The target is a DUF1659 domain-containing protein from Clostridium chauvoei.

Target sequence: MAATSELVKNSLKLSYLVGEKKTKTQSFKNIAESATDDQLVELSDGIEKLLAHSVETVRKEQIFKISKGI

Starting nanobody, numbered sequentially along the chain: QVQLVESGGGLVQAGGSLRLSCAASGRTDILIATGWFRQAQGKEREFVATITSFGGITYYTNSVKGRFTISRDDATNTVYLQMNSLKPEDTAIYYCAAAILSEEFDPYDPNSYNYWGQGTQVTVSS

Predicted starting complex, target first:
């Protein structure tokens, strides 16, 4: 009996400073599973130009559903 | 501030191909994603495909994967949907949609898109 896992949420989070200690986050939901880290950095770089703020971190957030096998 | 104009729709036999174009004009530098939704008669508008303005990340609804390809030409601010192996179920009005930066973007959600074209009819006969 083998457990399985299924990716059910895949989000990209871009965080940037807007003041001395204030952080804002831009969220991209349902990022394609096939997207490479290089593509995600390119997306972040493009978004950075629109923000007028430097992106401090780029994160992937993933949630998996774990199911028992038969 | 952004205008979207679709073209390339028409009548085609099942198994055939069409290429839709969505030309963007105006303040296109603020767009983060451009994609396609479709609405068949008597049905709700549904997501088809989207490509991000940066990074070239593509999304497809399951029923079109392997048959449709979305692409972007940055020089002309035009997004294309190549539709191959067309089926009668693909018959719909196809709308181009574009999104600007917001706190959250969900490529599958029509409410994430700020600008819409007028639509182009695609009819696939058997």
């Amino acid at each position: 009996m083998a457990a399985t896992s299924e990716l059910v949420k895949n989000s990209l989070k871009l965080s940037y400073l807007v003041g001395e200690k204030k952080t804002k986050t831009q969220s991209f939901k349902n990022i394609a599973e096939s997207a490479t880290d290089d593509q995600l950095v390119e997306l972040s770089d493009g978004i950075e130009k629109l923000l007028a703020h430097s992106v401090e971190t780029v994160r992937k957030e993933q949630i998996f559903k774990i199911s028992k096998g038969i | 501030q952004v205008q979207l104009v679709e073209s390339g729709g028409g009548l085609v036999q099942a198994g055939g191909s069409l290429r839709l174009s969505c030309a963007a004009s105006g303040r296109t530098d603020i767009l983060i994603a451009t994609g396609w939704f479709r609405q068949a008669q008597g049905k709700e508008r549904e997501f088809v495909a989207t490509i991000t303005s940066f990074g070239g990340i593509t999304y497809y609804t399951n029923s079109v994967k392997g048959r449709f390809t979305i692409s972007r030409d940055d020089a002309t601010n035009t997004v294309y949907l190549q539709m191959n192996s067309l089926k009668p179920e693909d018959t719909a009005i196809y709308y181009c949609a574009a999104a600007i930066l917001s706190e959250e973007f969900d490529p599958y959600d029509p409410n994430s898109y700020n600008y819409w074209g007028q639509g182009t009819q695609v009819t696939v006969s058997s």

All structures and binding outcomes here were computed, and none was measured experimentally.

## Round 1: E104I/Y108D

In the binder's CDR3, E104I/Y108D replaced Glu104, which lay against target Lys29, and Tyr108, which rested on target Asn30. Predicted affinity was about the same, and the starting design remained the running best. Ile104 still met Lys29, while Asp108 only grazed Asn30, suggesting that neither original side chain was essential.

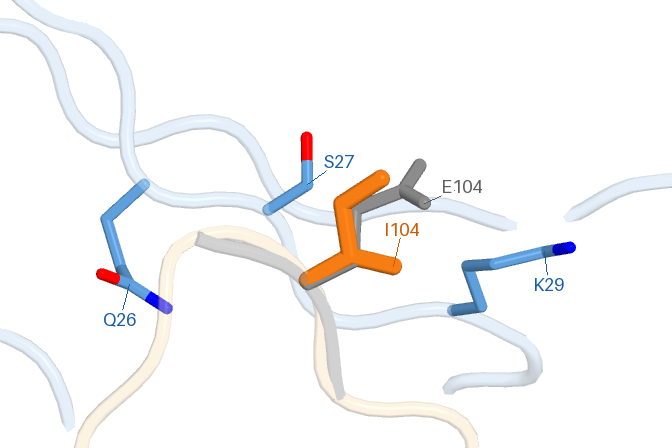
E104I beside target Gln26, Ser27 and Lys29, with the old side chain gray, the new one orange and the target blue. These views use one predicted model apiece and draw its polar contacts as dashes; only those that persist from model to model count as bonds in the text.

## Round 2: G56Y/I57L/L101F

In CDR2, Gly56 hydrogen-bonded through its backbone to target Gln39, and Ile57 touched Ala35, Gln39 and Leu43; CDR3's Leu101 met target Gln26, Ile47 and Leu51. With G56Y/I57L/L101F, predicted affinity was lower. Phe101 additionally reached target Tyr16, but Tyr56 lost the hydrogen bond and Leu57 traded Leu43 for Ile31. A loosened hold on the target's helix may explain the decline.

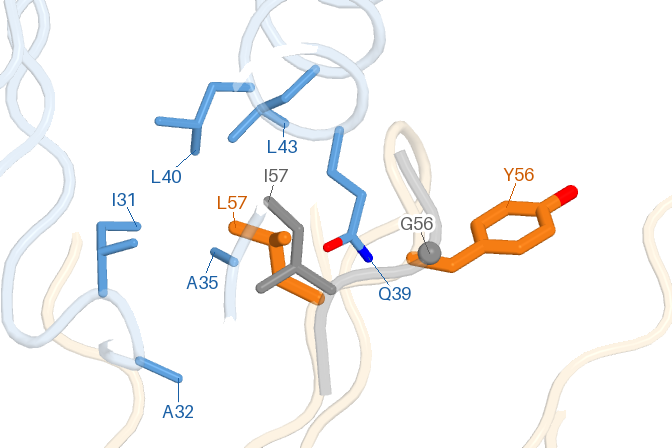
I57L and G56Y near target Ile31, Ala35, Gln39 and Leu43.

## Round 3: F54W/G55T/S102D

CDR2's Phe54 covered Leu43, Gly46, Ile47 and Leu50 on the target helix, Gly55's backbone bonded to Gln39, and CDR3's Ser102 brushed target Gln26. F54W/G55T/S102D lowered predicted affinity. Trp54 covered the same residues, but both backbone bonds to Gln39 disappeared. Threonine may not adopt the backbone shape that glycine allowed.

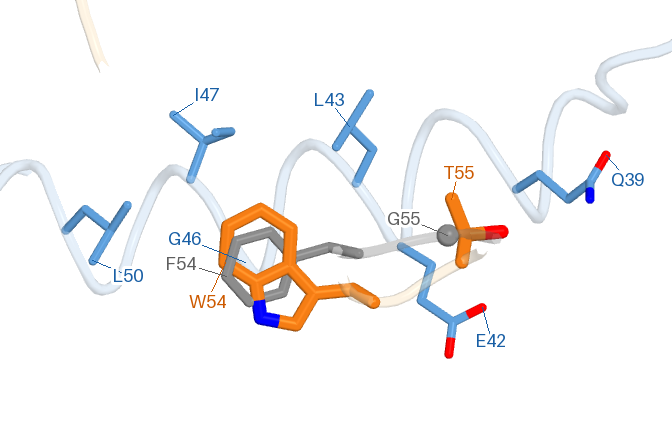
F54W and G55T along target Gln39, Leu43, Ile47 and Leu50.

## Round 4: I57T/F105I/P107R

I57T/F105I/P107R altered Ile57, by the target helix; Pro107, on target Asn30; and Phe105, which touched target Phe28 and paired backbones with Ser27 and Lys29. Predicted affinity fell sharply, and no reliable complex emerged. Losing nonpolar surface at both helix and strand is a plausible cause.

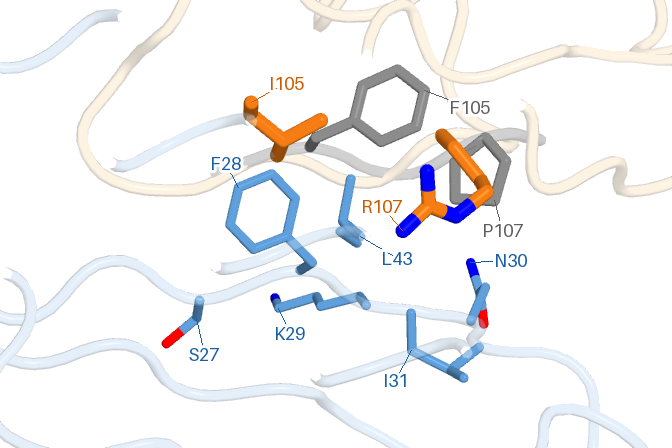
F105I and P107R by target Ser27, Phe28, Lys29 and Asn30.

## Round 5: D29I/I32T/F54L

In CDR1, Asp29 skimmed target Leu50 and Ile32 leaned on Ile47, next to Phe54's patch. After D29I/I32T/F54L, predicted affinity was far lower and the binder's placement uncertain. A polar threonine and a smaller leucine probably covered the hydrophobic helix face poorly.

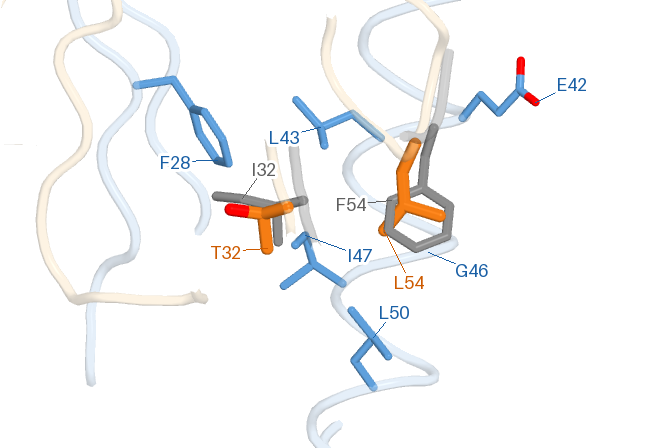
F54L and I32T facing target Leu43, Gly46, Ile47 and Leu50.

## Round 6: I57P/Y59F/D106E

I57P/Y59F/D106E changed Ile57 at the helix, CDR2's Tyr59 on target Ile31 and Ala32, and CDR3's Asp106, which touched target Lys29 and hydrogen-bonded to Asn30. Predicted affinity dropped. Glu106 kept its bond and Phe59 let go of Ala32. Although Pro57 added target Leu40, both backbone bonds to Gln39 vanished, perhaps because proline constrained the turn.

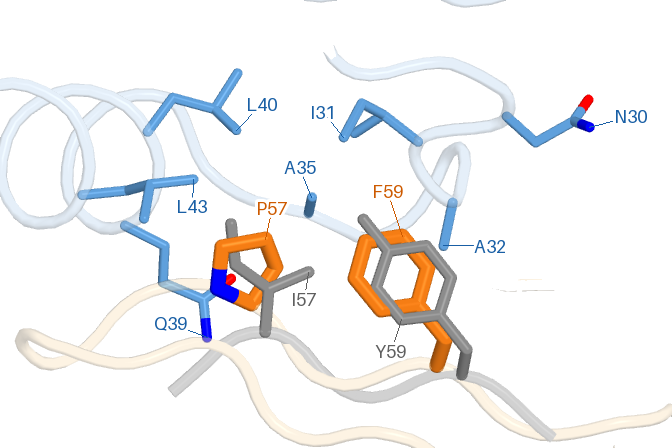
I57P and Y59F near target Ile31, Ala32, Gln39 and Leu40.

## Round 7: D29S/G56Q/T58F

Asp29 and CDR2's Thr58 made only glancing contact with target Leu50 and Ala32, respectively, while Gly56 bonded to Gln39. D29S/G56Q/T58F raised predicted affinity and became the running best. Gln56 preserved the backbone bond, and Ser29 and Phe58 stayed peripheral, so the contacts do not explain the gain.

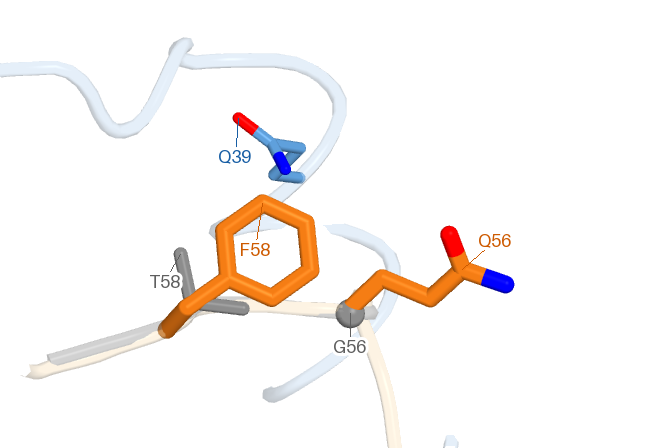
G56Q and T58F with target Gln39.

## Round 8: F54H/L101I/Y108L

F54H/L101I/Y108L replaced Phe54 and Leu101, both touching target Ile47, and Tyr108 on target Asn30. Predicted affinity was lower than for the new running best. Leu108 retained its contact, but His54 lost Ile47 and Leu50, and Ile101 also lost Ile47. The smaller, more polar imidazole probably suited this nonpolar surface less well.

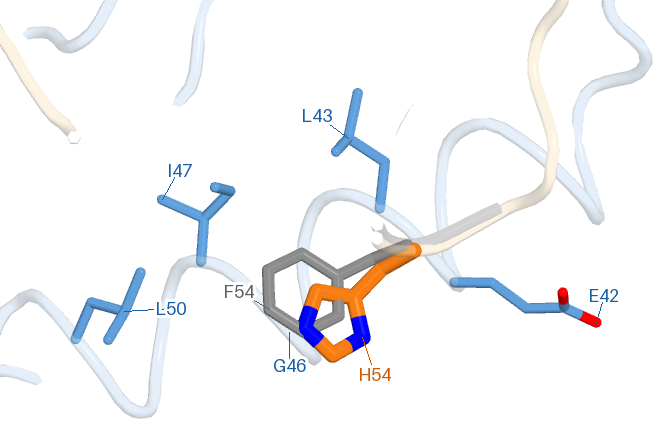
F54H over target Leu43, Gly46, Ile47 and Leu50.

## Round 9: F54I/P107M

With F54I/P107M, the binder gave up Phe54's ring on the target helix and Pro107's on target Asn30. Predicted affinity was much lower, with no dependable pose. Hydrophobicity alone seemed insufficient: phenylalanine's flat shape, proline's rigidity or both may have mattered.

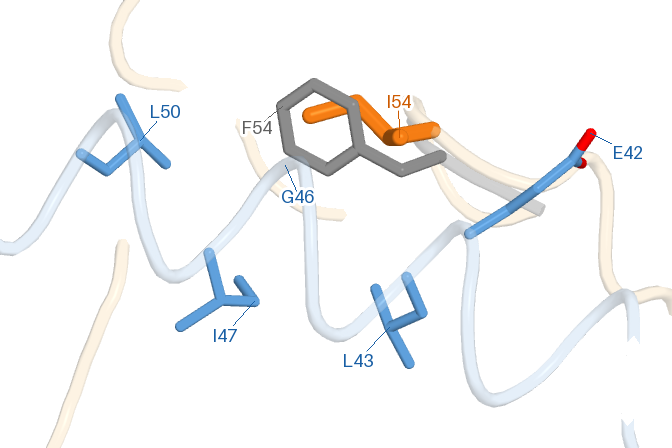
F54I opposite target Leu43, Gly46, Ile47 and Leu50.

## Round 10: G55D/L101Y/Y108A

Gly55 bonded to target Gln39, Leu101 lay between the target's strand and helix, and Tyr108 met Asn30. G55D/L101Y/Y108A brought a large fall in predicted affinity and left the pose unresolved. Aspartate may have strained the glycine turn, and tyrosine may have crowded its site.

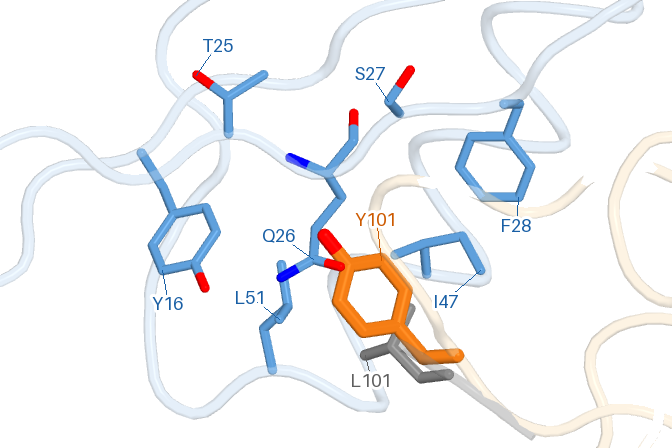
L101Y laid onto the earlier design's pose, among target Tyr16, Gln26, Phe28, Ile47 and Leu51.

## Round 11: I32E/Y59K

I32E/Y59K put charges in place of Ile32, on target Ile47, and Tyr59, on target Ile31 and Ala32. Predicted affinity was far lower, and no trustworthy arrangement was found. Burying charges against nonpolar side chains is costly, which may account for this.

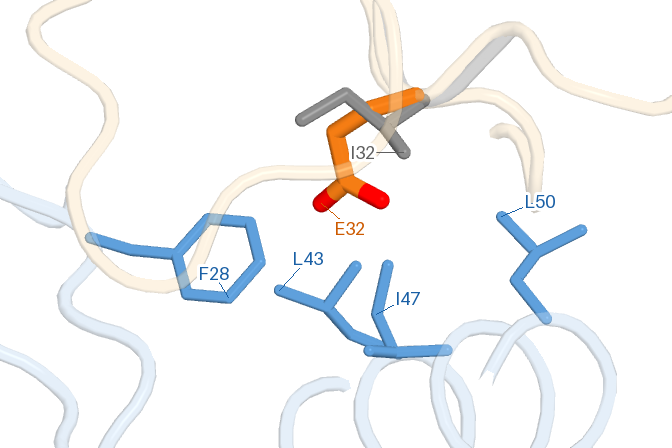
I32E laid onto the earlier design's pose, near target Phe28, Leu43, Ile47 and Leu50.

## Round 12: Y59N/E104L/D106E

Y59N/E104L/D106E changed Tyr59, Glu104 and Asp106, which lined the target from Lys29 to Ala32. Predicted affinity held about level, and the running best stayed. Asn59 hydrogen-bonded to the backbone of target Asn30, Leu104 added Ser27, and Glu106 kept its bond, while binder Leu101 left Gln26. This edge appeared tolerant of substitution.

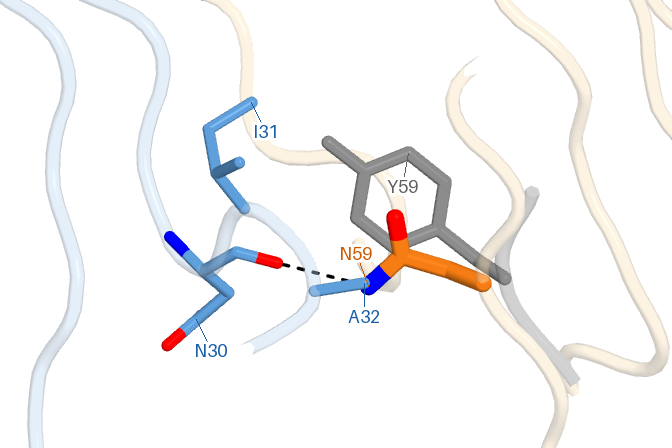
Y59N beside target Asn30, Ile31 and Ala32.

## Round 13: T52F/S102R

CDR2's Thr52 scarcely reached target Leu43, and Ser102 scarcely reached Gln26. Predicted affinity was higher with T52F/S102R, which was carried forward. Phe52 nestled against target Phe28, Ile31 and Leu43, probably filling a hydrophobic gap between strand and helix. Arg102 stayed peripheral, though its contribution cannot be separated. Binder Glu104 gained a salt bridge to Lys29, but it had done so in several poorer designs too.

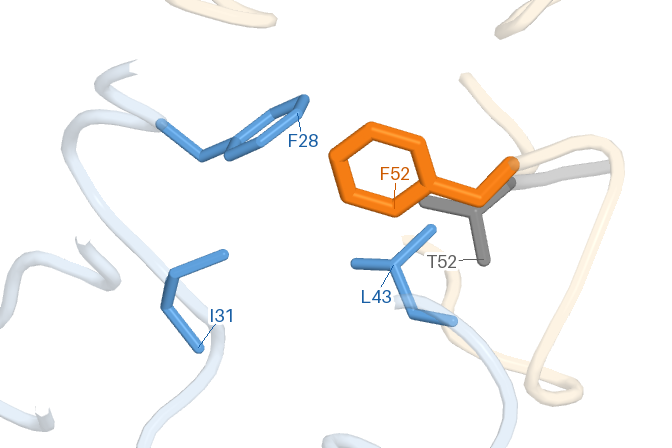
T52F among target Phe28, Ile31 and Leu43.

## Round 14: L101I/D106N

Leu101 touched target Gln26, Ile47 and Leu51, and Asp106 sat at Lys29 and Asn30. L101I/D106N gave lower predicted affinity. Ile101 again missed Ile47 without gaining another partner. Asn106 kept the same contacts, but losing a negative charge near target Lys29 may also have cost something.

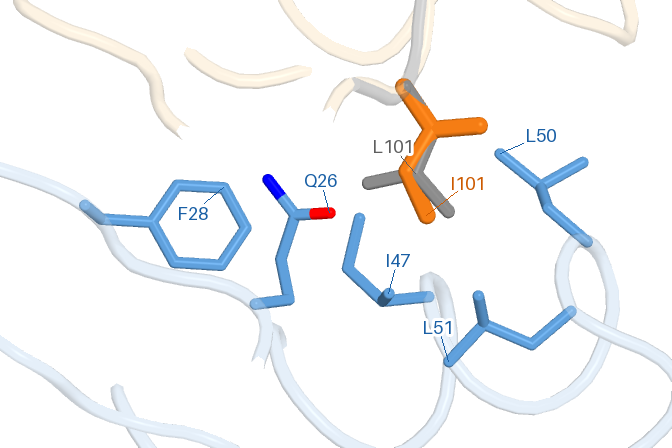
L101I near target Gln26, Ile47 and Leu51.

## Round 15: I32L/G55L

I32L/G55L substituted Ile32, on target Ile47, and Gly55, bonded to target Gln39. Predicted affinity dropped steeply. Leu32 shifted to Phe28, and Leu55 pressed on Glu42 and Leu43 without the hydrogen bond. Binder Phe52 lost target Ile31, and Ile57 lost Ala35 and Leu43, suggesting that bulk at position 55 displaced CDR2.

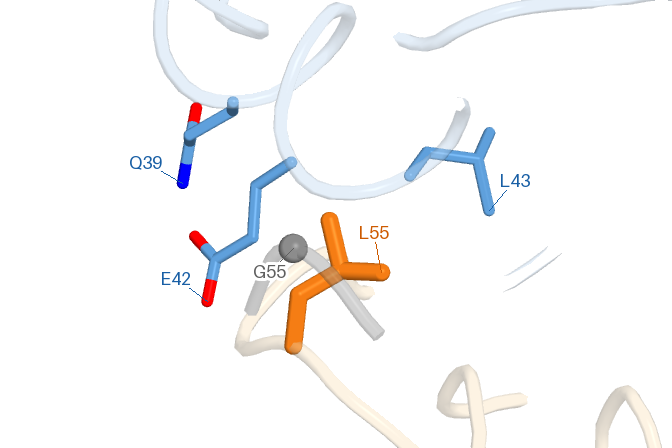
G55L against target Gln39, Glu42 and Leu43.

## Round 16: Y59T/L101R/E103D

Tyr59 rested on the target loop, Leu101 on Gln26, Ile47 and Leu51, and CDR3's Glu103 paired its backbone with target Ser27. Y59T/L101R/E103D increased predicted affinity and took over as the running best. Arg101 gave up Ile47 but kept Leu51 and hydrogen-bonded to Gln26, as did the backbones of Arg102 and Asp103. Thr59 made little contact. The polar network probably fastened CDR3 to the strand, although no mutation was tested alone.

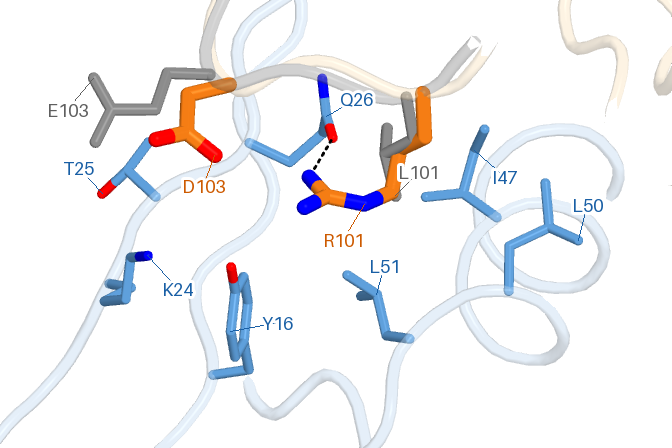
L101R and E103D around target Tyr16, Gln26 and Leu51.

## Round 17: F54Y/G55Q/R102D

F54Y/G55Q/R102D replaced Phe54 on the target helix and two residues that bonded through their backbones, Gly55 to target Gln39 and Arg102 to Gln26. The result was far lower predicted affinity, without a credible pose. A hydroxyl on the nonpolar patch, a side chain in the turn or the charge reversal could each be responsible.

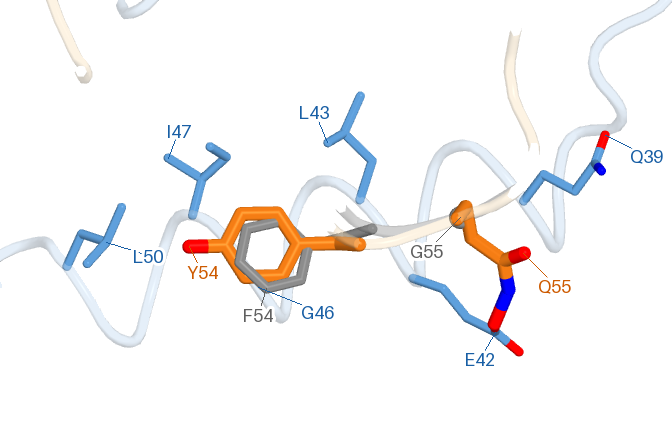
F54Y and G55Q along target Gln39, Leu43, Ile47 and Leu50.

## Round 18: Q56G/I100T/Y108I

Gln56's backbone bonded to target Gln39, CDR3's Ile100 had no lasting target contact, and Tyr108 touched Asn30. Q56G/I100T/Y108I left predicted affinity essentially unchanged and was not adopted. The contacts persisted, suggesting that the bond at position 56 did not need glutamine's side chain.

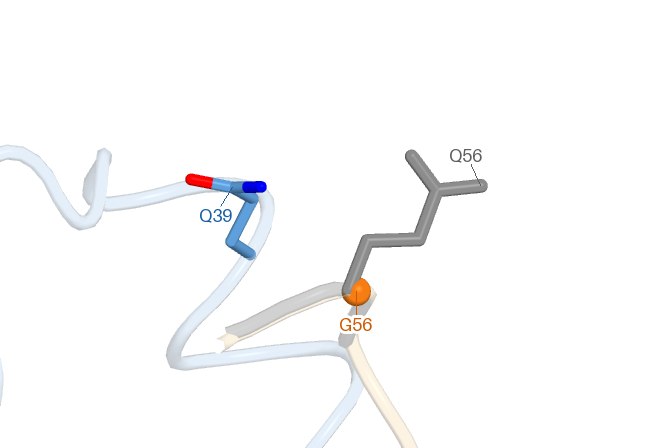
Q56G next to target Gln39.

## Round 19: R101Y/E104Y/Y108I

Arg101 bonded to target Gln26, Glu104 touched Ser27 and formed a salt bridge with Lys29, and Tyr108 met Asn30. Under R101Y/E104Y/Y108I, predicted affinity was far lower. Tyr101 hydrogen-bonded to target Tyr16 and Gln26 and touched Phe28, Ile47 and Leu51, while Tyr104 lost Ser27 and the salt bridge. Y108I had been tolerated in round 18, which points toward the tyrosines, though the richer contacts of Tyr101 do not explain the loss.

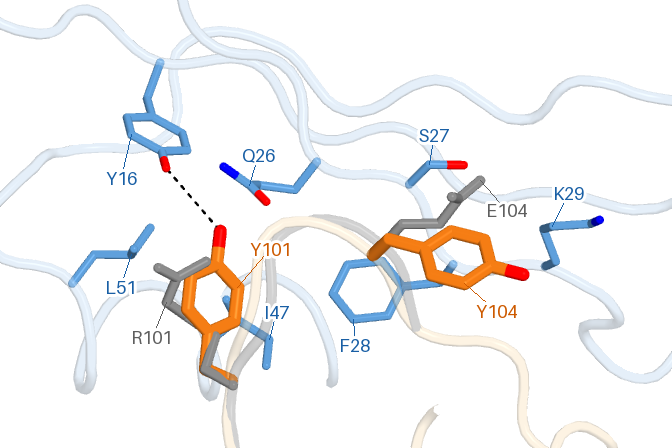
R101Y and E104Y by target Tyr16, Gln26, Lys29 and Ile47.

## The final design

The overall best came from round 16 and carried D29S/T52F/G56Q/T58F/Y59T/L101R/S102R/E103D. Its predicted affinity was far higher than the starting design's, and its interface was modelled with confidence.

Final sequence: QVQLVESGGGLVQAGGSLRLSCAASGRTSILIATGWFRQAQGKEREFVATIFSFGQIFTYTNSVKGRFTISRDDATNTVYLQMNSLKPEDTAIYYCAAAIRRDEFDPYDPNSYNYWGQGTQVTVSS

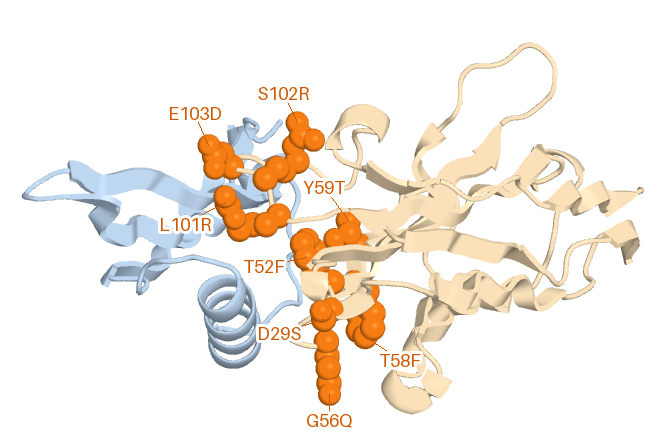
The final complex, with the target pale blue, the binder pale orange and side chains that differ from the start as orange spheres.

The predictions favor a binder that holds both the target's helix and its strand. On the hydrophobic side, they favor Phe54 across target Leu43 to Leu50, Ile32 on Ile47, Ile57 by Leu43, and Phe52 bridging Phe28, Ile31 and Leu43. Binder position 55 is best left as glycine, with its backbone and that of position 56 bonded to target Gln39.

Along the strand, they favor backbone pairing from binder Asp103 and Phe105 to target Ser27 and Lys29, with Phe105's ring on Phe28. Arg101 offers a long polar side chain for target Gln26, and the acidic Glu104 and Asp106 suit Lys29 and Asn30. Binder positions 59, 104 and 108 allowed some variation.

The changes to avoid are replacements of binder Ile32, Phe54, Gly55, Ile57 or Pro107, an aromatic or isoleucine at 101, and aspartate at 102. Each appeared only in designs with lower predicted affinity, though always alongside other mutations.